# Side-chain variants of a minibinder against a DUF3108 domain

An exposed β-sheet poses a mixed chemical problem: hydrophobic side chains lie among charged and polar ones, and a partner has to accommodate all of them. The site here was such a surface on a DUF3108 domain-containing protein from unclassified Candidatus Omnitrophota.

Target sequence: MKIKKFLVTFATVISVLSFPLQNSFADSVAIKGAMKIQRMGGYVIFINYQTHDKWTDSLLFKVHCKFERGEFTFTSSSLNNIEKGWHKTQIVISDVIKKRYGSLREYKIDLYENGVLVDTKKNY

Starting minibinder, 72 residues: SELEDRLKEKALNVILSVIRSLGGDVTAGTFKEKITEAIAKLPPELQPTAQEMKEDISELNDGDDAIEEVEQ

Predicted complex (target, then binder):
Amino acid sequence: MKIKKFLVTFATVISVLSFPLQNSFADSVAIKGAMKIQRMGGYVIFINYQTHDKWTDSLLFKVHCKFERGEFTFTSSSLNNIEKGWHKTQIVISDVIKKRYGSLREYKIDLYENGVLVDTKKNY
Amino acid sequence: SELEDRLKEKALNVILSVIRSLGGDVTAGTFKEKITEAIAKLPPELQPTAQEMKEDISELNDGDDAIEEVEQ
């Protein structure tokens, strides 16, 4: 009884110590959310992101997609001269891709700043 | 401002919650309908920000279906 309760309490404390909110503190840019909307026989992945510095350069998104019949990664062009604030961008997945690979099952968005992975968001 | 950022974050989270509840394959029409219903249930201070975000997403639809319908 006492050992069992002690172990549960100890595990709870360890879990809290193991999951700091580092990403919220350290990030100069962050993905705030993303959504998949069906359009024109394909998809649009709409991405909201926030920048915290007065000036942000060299942002790049990679969207790793798992379809019914394969995988495909969409890469944005480099985003530069981004002012501090809330921003939006989109990735279009054409109907040709959906026809070839099937429905989009899962996607993961990786955000790079100056070639370094700084944030990730998953729909799974 | 810091208040605006918090309102945007809360409004976005509501919108994402609605998208998640629809199972991930959301059309623009279904999006508009369900988000409008959700916004009406929000505290009044969140409604303008959520409406702005809805309109931003809704602009992805305007005109494109008519143009693409002529092609193919």
């Amino acid at each position: 009884m006492k050992i069992k309760k002690f172990l549960v309490t100890f595990a709870t404390v360890i879990s809290v110590l193991s999951f700091p909110l580092q990403n919220s503190f350290a990030d100069s840019v962050a993905i705030k959310g993303a959504m998949k909307i069906q359009r024109m026989g394909g998809y649009v992945i709409f991405i909201n992101y926030q920048t915290h510095d007065k000036w942000t350069d060299s942002l790049l998104f990679k969207v790793h997609c798992k379809f019914e019949r394969g995988e495909f990664t969409f890469t944005s062009s480099s985003l530069n001269n981004i002012e501090k604030g809330w921003h939006k961008t989109q990735i279009v997945i054409s109907d040709v891709i959906k026809k070839r690979y099937g429905s989009l099952r899962e996607y993961k968005i990786d955000l790079y700043e100056n070639g370094v992975l700084v944030d990730t968001k998953k729909n799974y | 401002s810091e208040l605006e950022d918090r309102l945007k974050e809360k409004a976005l989270n509501v919108i994402l919650s609605v998208i998640r509840s629809l199972g991930g394959d959301v059309t623009a029409g279904t999006f508009k309908e369900k988000i409008t219903e959700a916004i009406a249930k929000l505290p009044p201070e969140l409604q303008p920000t959520a409406q702005e975000m809805k309109e931003d997403i809704s602009e992805l639809n305007d005109g494109d279906d008519a143009i693409e319908e002529v092609e193919q």

All structures and binding effects were computed, and none was measured. Each design carried one or two binder mutations and was compared with the parent sequence, meaning the best design up to that point.

## 1. Leu16→Arg and Asp25→Leu

Leu16→Arg with Asp25→Leu amounted to a predicted downgrade in binding. Leu16, in helix 1, had rested against target Met35, while Asp25, in strand 1, only grazed target Lys36 and Gln38. The variant could not be placed reliably. A charge beside methionine may have been costly, but neither mutation was tested alone.

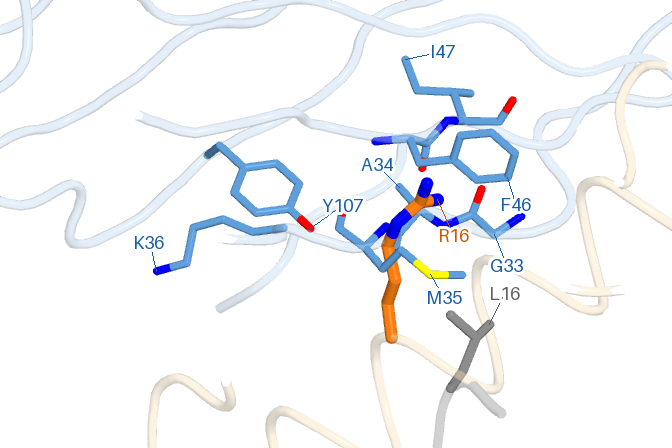
Leu16→Arg overlaid on the parent pose near target Met35 and Phe46, with the old side chain gray, the new one orange and target residues blue. Only one of the repeated predictions is pictured each time, with dashes for its possible hydrogen bonds; the discussion ignores those that don't recur across predictions.

## 2. Leu12→Val

Modelled next was Leu12→Val, which appeared to impair binding. From helix 1, leucine had reached target Lys32, Asn48 and Trp86; with valine, no dependable pose emerged. The shorter side chain probably could not span these three residues.

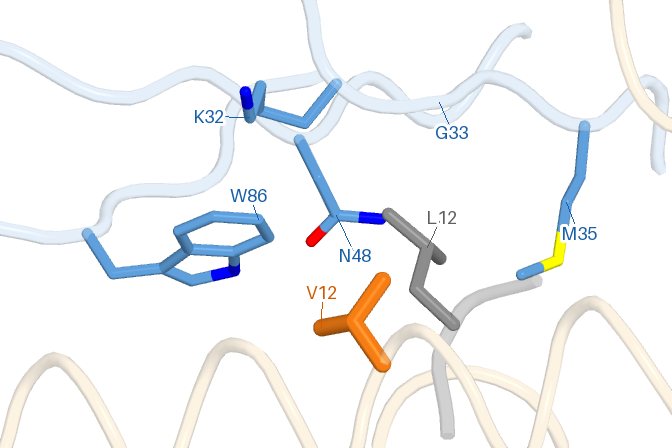
Leu12→Val beside target Lys32, Asn48 and Trp86.

## 3. Ile57→Ser

The computed effect of Ile57→Ser was unfavorable for binding. Ile57, in helix 3, had lain against target Met35 and Phe46, and the serine variant had no convincing placement. A small hydroxyl side chain was presumably poor cover for this hydrophobic patch.

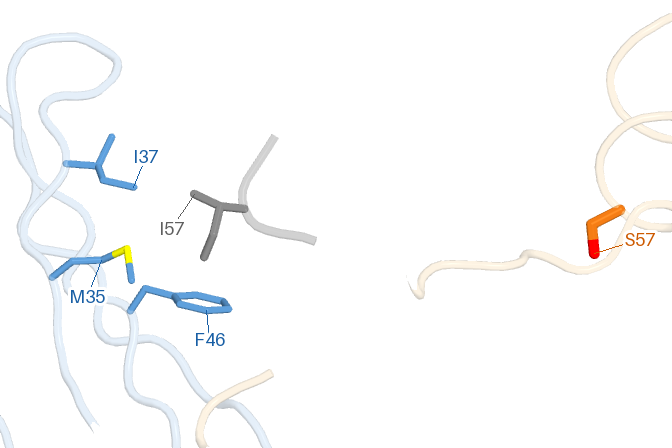
Ile57→Ser overlaid on the parent pose, with target Met35, Ile37 and Phe46.

## 4. Asp25→Lys

Asp25→Lys was flagged in the prediction as probably much tighter than the parent sequence. Aspartate had brushed target Lys36 and Gln38, whereas lysine kept no lasting contact. The pose shifted, bringing binder Asp5 against target Gly85 and binder Ile67 against target Ile37. Local contacts did not explain the gain, which may have been indirect. This design became the parent sequence.

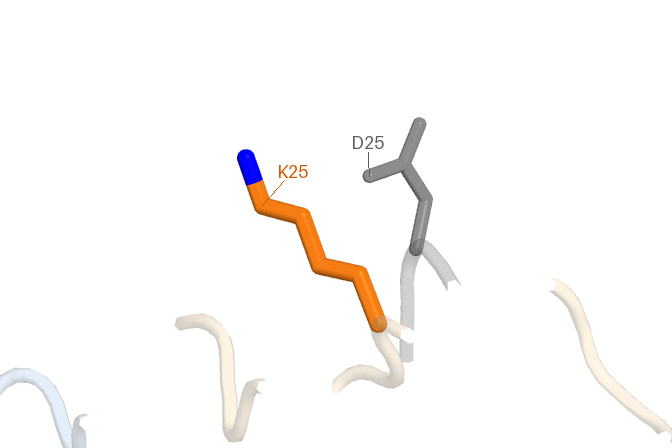
Asp25→Lys with the old binder overlaid on the new pose and no target residue near enough to draw.

## 5. Val70→Phe

With Val70→Phe applied, predicted binding was greatly reduced. This loop valine had made a backbone hydrogen bond with target Ala34 and nestled among target residues including Met35, Tyr107 and Lys122. No trustworthy complex resulted with phenylalanine, suggesting too little room for a ring.

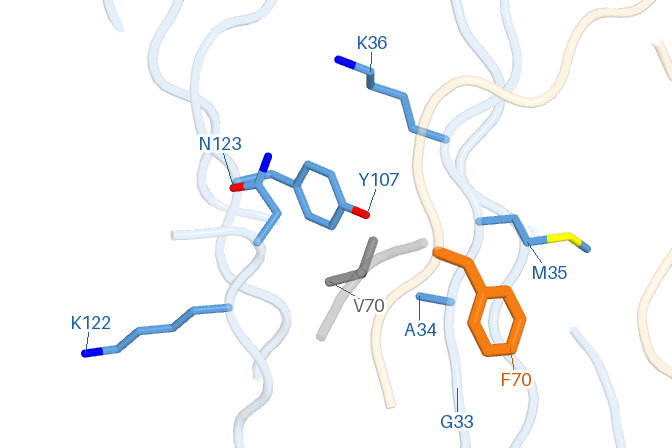
Val70→Phe among target Ala34, Met35, Tyr107 and Lys122.

## 6. Glu9→Tyr and Glu71→Tyr

Glu9→Tyr with Glu71→Tyr counted as a large downgrade in modelled binding. Glu9, in helix 1, had formed a salt bridge with target Lys32 and touched target Trp86; Glu71, in the terminal loop, scarcely reached target Lys122. The variant's pose was uncertain. Removing two acids near lysines was a plausible cause, though their shares could not be separated.

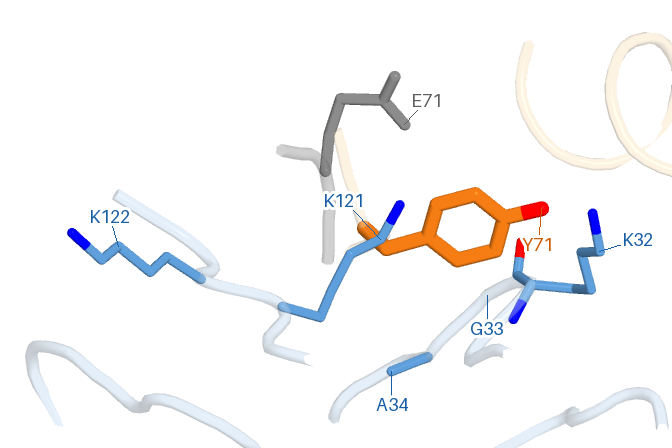
Glu71→Tyr near target Lys32, Lys121 and Lys122.

## 7. Ile57→Thr

The mutation modelled here, Ile57→Thr, appeared to impair binding severely. Isoleucine's packing against target Met35 and Phe46 gave way to an unresolved pose. Threonine retained β-branching but was shorter and polar, so branching alone seemed insufficient.

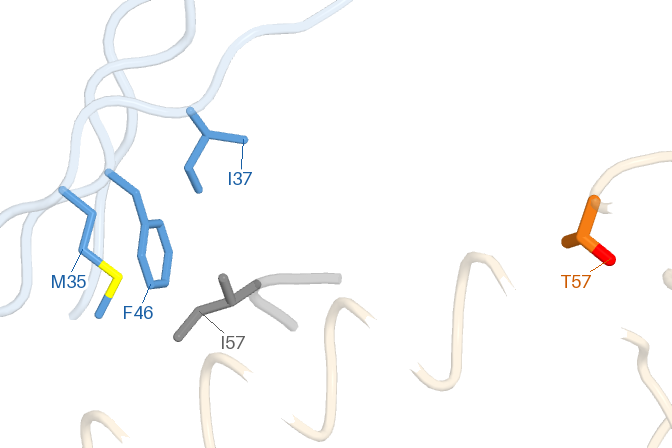
Ile57→Thr overlaid on the parent pose, with target Met35, Ile37 and Phe46.

## 8. Glu68→Val and Glu71→Asp

For Glu68→Val with Glu71→Asp, the predicted effect was strongly favorable. Glu68, in strand 2, had held target Lys36 through a backbone hydrogen bond and a salt bridge. Val68 instead met target Ile37, while binder Glu69 took over the backbone bond and binder Ile67 left target Ile37 to pair with target Gln38. Where Glu71 had skimmed target Lys122, Asp71 formed a salt bridge with target Lys121 and touched target Asn123.

The pattern suggested a shift in strand register, although neither mutation could be credited alone. Both were carried forward.

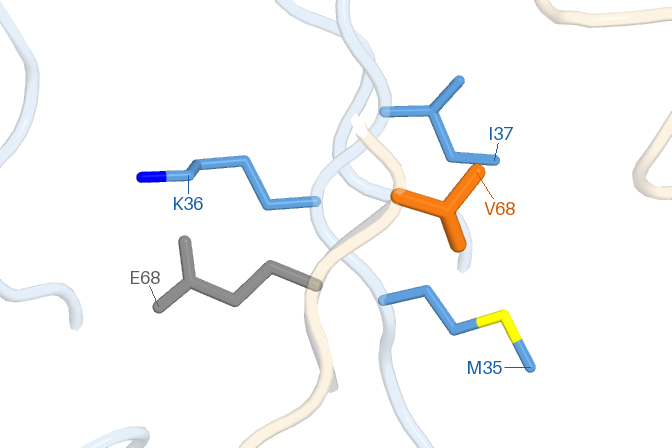
Glu68→Val with the old binder overlaid on the new pose, beside target Met35, Lys36 and Ile37.

## 9. Asp56→Tyr

The prediction marked Asp56→Tyr as probably far looser than the parent sequence. Asp56, in helix 3, had formed a salt bridge with target Lys88, and the tyrosine variant found no reliable placement. Lost charge pairing, added bulk or both could have been responsible.

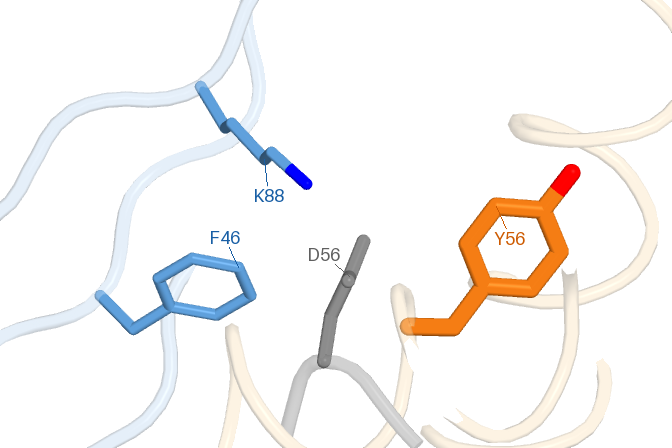
Asp56→Tyr overlaid on the parent pose, with target Phe46 and Lys88.

## 10. Glu9→Trp and Met53→Asn

With Glu9→Trp and Met53→Asn in place, expected binding fell sharply. Trp9 touched target Lys32 but lacked glutamate's salt bridge and its contact with target Trp86. In helix 3, Met53 had also leaned on Trp86, whereas Asn53 merely grazed target Lys88. Binder Glu2 lost its salt bridge to target Lys84, and binder Asp5 left target Gly85. New contacts from binder Asp71 to target Ala34 and Lys121 apparently did not compensate.

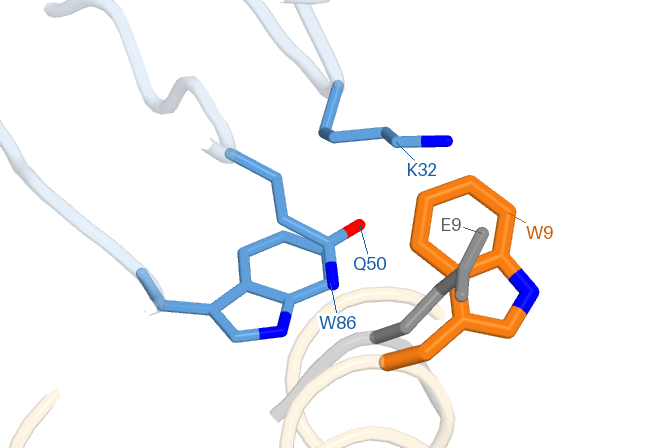
Glu9→Trp beside target Lys32, Gln50 and Trp86.

## 11. Ile15→Phe and Leu60→Phe

Ile15→Phe with Leu60→Phe represented a major predicted downgrade. In helix 1, Phe15 pressed on target Met35, which isoleucine had hardly reached, and binder Ile19 joined it. In helix 3, Phe60 kept target Phe46 and added Gln90, but lost leucine's contact with target Ile37 and backbone hydrogen bond to target Arg39. Binder Met53 also left target Trp86. Together, the rings may have altered how the helices sat.

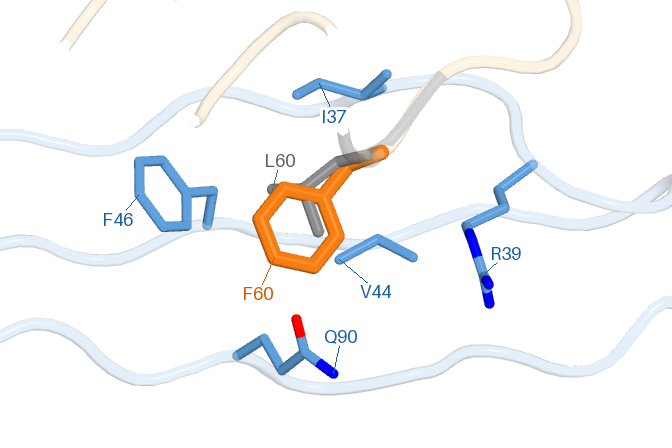
Leu60→Phe among target Ile37, Arg39, Phe46 and Gln90.

## 12. Leu12→Asp

When Leu12→Asp was modelled, it appeared to weaken binding greatly. Leucine had contacted target Lys32, Asn48 and Trp86, while aspartate yielded no credible pose despite the nearby lysine. Taken with valine, this suggested a need for both reach and hydrophobic surface.

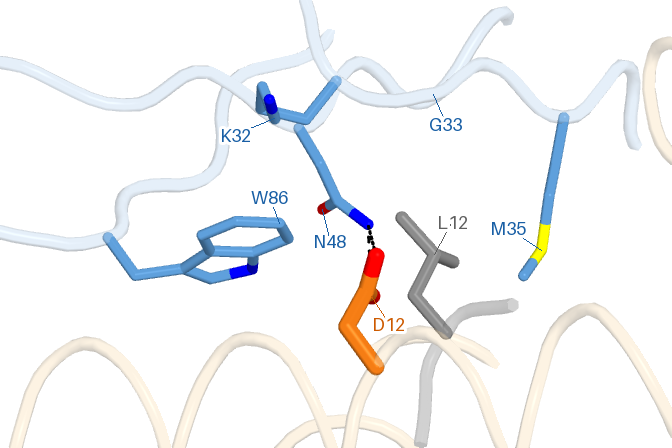
Leu12→Asp beside target Lys32, Asn48 and Trp86.

## 13. Glu9→Ile

Glu9→Ile had an unfavorable computed effect on binding. Isoleucine kept the contact with target Trp86 but gave up the salt bridge to target Lys32. Binder Glu2, Asp5 and Leu16 also lost contacts with target Lys84, Gly85 and Met35, respectively. The charge pair probably helped to seat helix 1, consistent with both earlier designs that removed it.

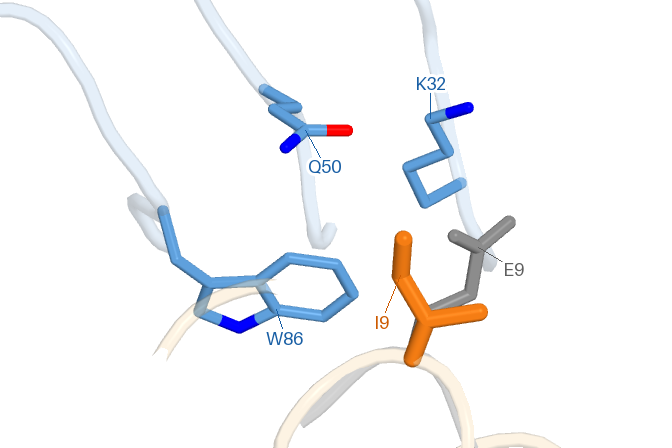
Glu9→Ile beside target Lys32, Gln50 and Trp86.

## 14. Ile57→Trp

Ile57→Trp was flagged computationally as probably much looser than the parent sequence. Tryptophan retained target Met35 and hydrogen-bonded to target Asn48, but left target Phe46. Binder Phe31 gained contact with Met35, while binder Glu2, Asp5 and Leu16 lost contacts. With serine and threonine also disfavored, the position seemed to suit a medium-sized hydrophobic residue.

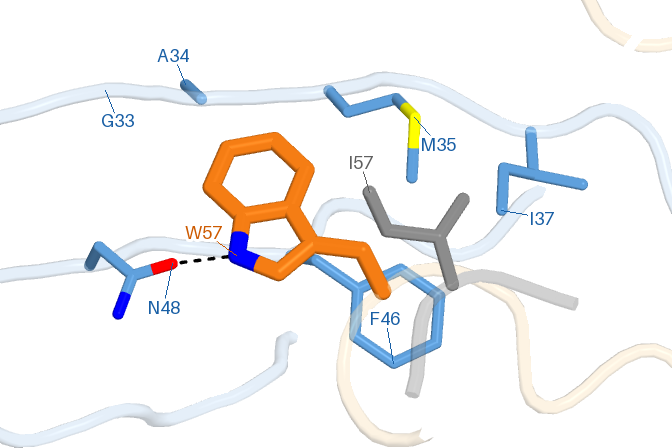
Ile57→Trp among target Met35, Phe46 and Asn48.

## 15. Ile67→Phe

With Ile67→Phe applied, binding was predicted to decline. Like isoleucine, phenylalanine in strand 2 lay against target Gln38 and paired with its backbone. However, a further hydrogen bond to Gln38 disappeared, as did one from binder Asp62 to the backbone of target Met40. The ring may have disturbed the local geometry.

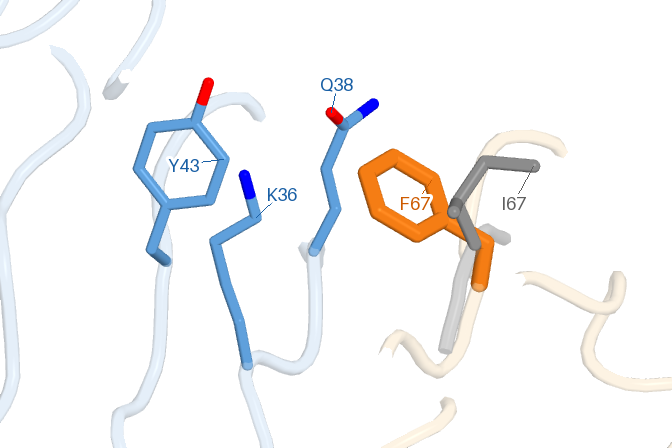
Ile67→Phe near target Lys36, Gln38 and Tyr43.

## 16. Lys8→Val and Val68→Phe

Lys8→Val with Val68→Phe came out as a steep downgrade in computed binding. Lys8, in helix 1, had lain against target Trp86, and Val68 against target Ile37. The variant had no well-defined pose. Lost reach at one position or crowding at the other could have explained this.

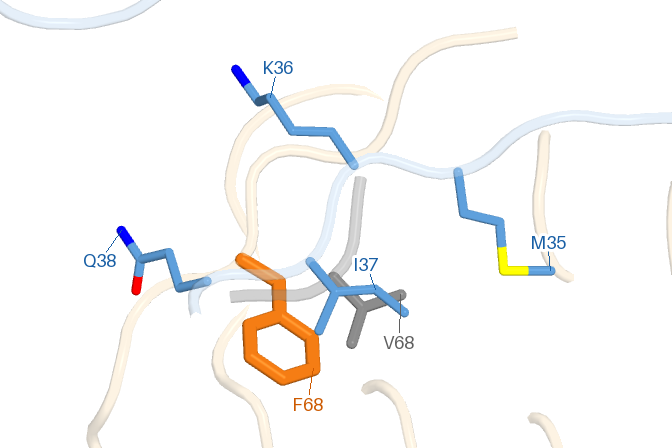
Val68→Phe overlaid on the parent pose, near target Met35, Lys36 and Ile37.

## 17. Glu69→Phe

As modelled, Glu69→Phe appeared to impair binding heavily. Glu69, in strand 2, had engaged target Lys36 through backbone pairing, packing and a salt bridge. The phenylalanine variant could not be positioned with confidence, suggesting that the charge helped to hold the strand.

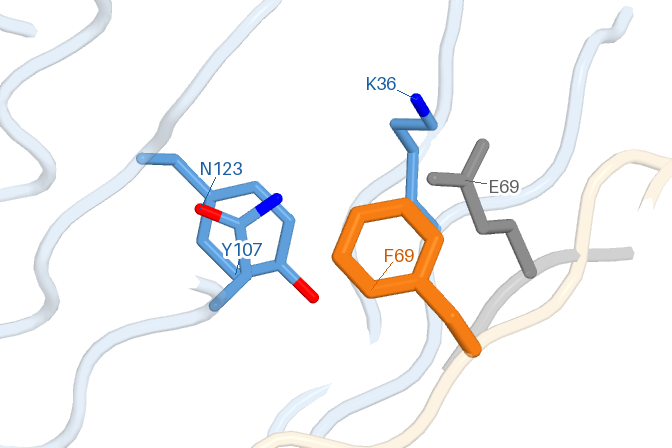
Glu69→Phe near target Lys36, Tyr107 and Asn123.

## 18. Asn61→Leu

The predicted effect of Asn61→Leu was favorable. This loop asparagine had lightly touched target Ile37 and Arg39, and leucine only brushed Ile37. Binder Val68, however, gained contact with target Met35, so the benefit may have come from the way the neighboring strand settled. The mutation was kept.

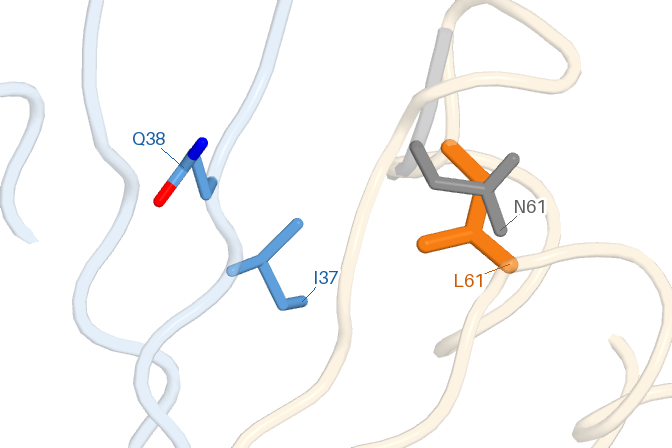
Asn61→Leu near target Ile37 and Gln38.

## What the target wants from a binder

Design 18 ranked best overall and was predicted to bind far better than the start. It carried Asp25→Lys, Asn61→Leu, Glu68→Val and Glu71→Asp.

Final sequence: SELEDRLKEKALNVILSVIRSLGGKVTAGTFKEKITEAIAKLPPELQPTAQEMKEDISELLDGDDAIVEVDQ

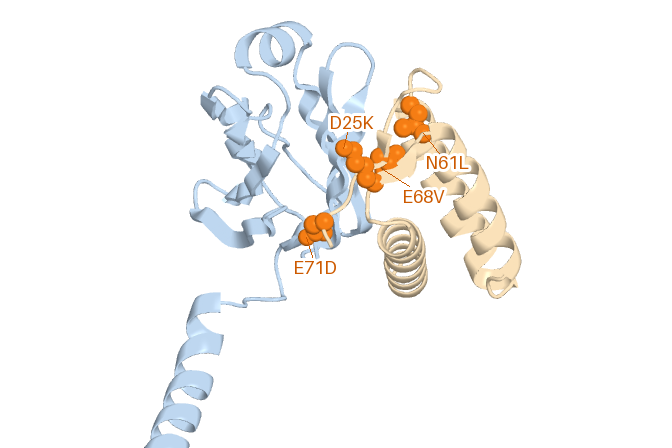
The final complex, with the target pale blue, the binder pale orange and side chains that differ from the start as orange spheres.

The predictions favored medium-sized aliphatic side chains at the center: binder Leu16, Ile57, Leu60, Val68 and Val70 over the patch formed by target Met35, Ile37 and Phe46. Binder Leu12, supported by Lys8 and Met53, covered target Trp86.

Around that center, they favored acids facing target lysines: binder Glu9 with Lys32, Asp56 with Lys88 and Glu69 with Lys36. Binder Glu2 and Asp71 made similar pairs with Lys84 and Lys121, though neither was tested alone. Backbone pairing from binder Ile67 and Glu69 to target Gln38 and Lys36 completed the interface.

The predictions disfavored smaller or polar residues at binder positions 12 and 57, and the removal of the acids at 9, 56 and 69. They also argued against added aromatic bulk: every design that introduced a ring ranked below its parent sequence, even when it made new contacts.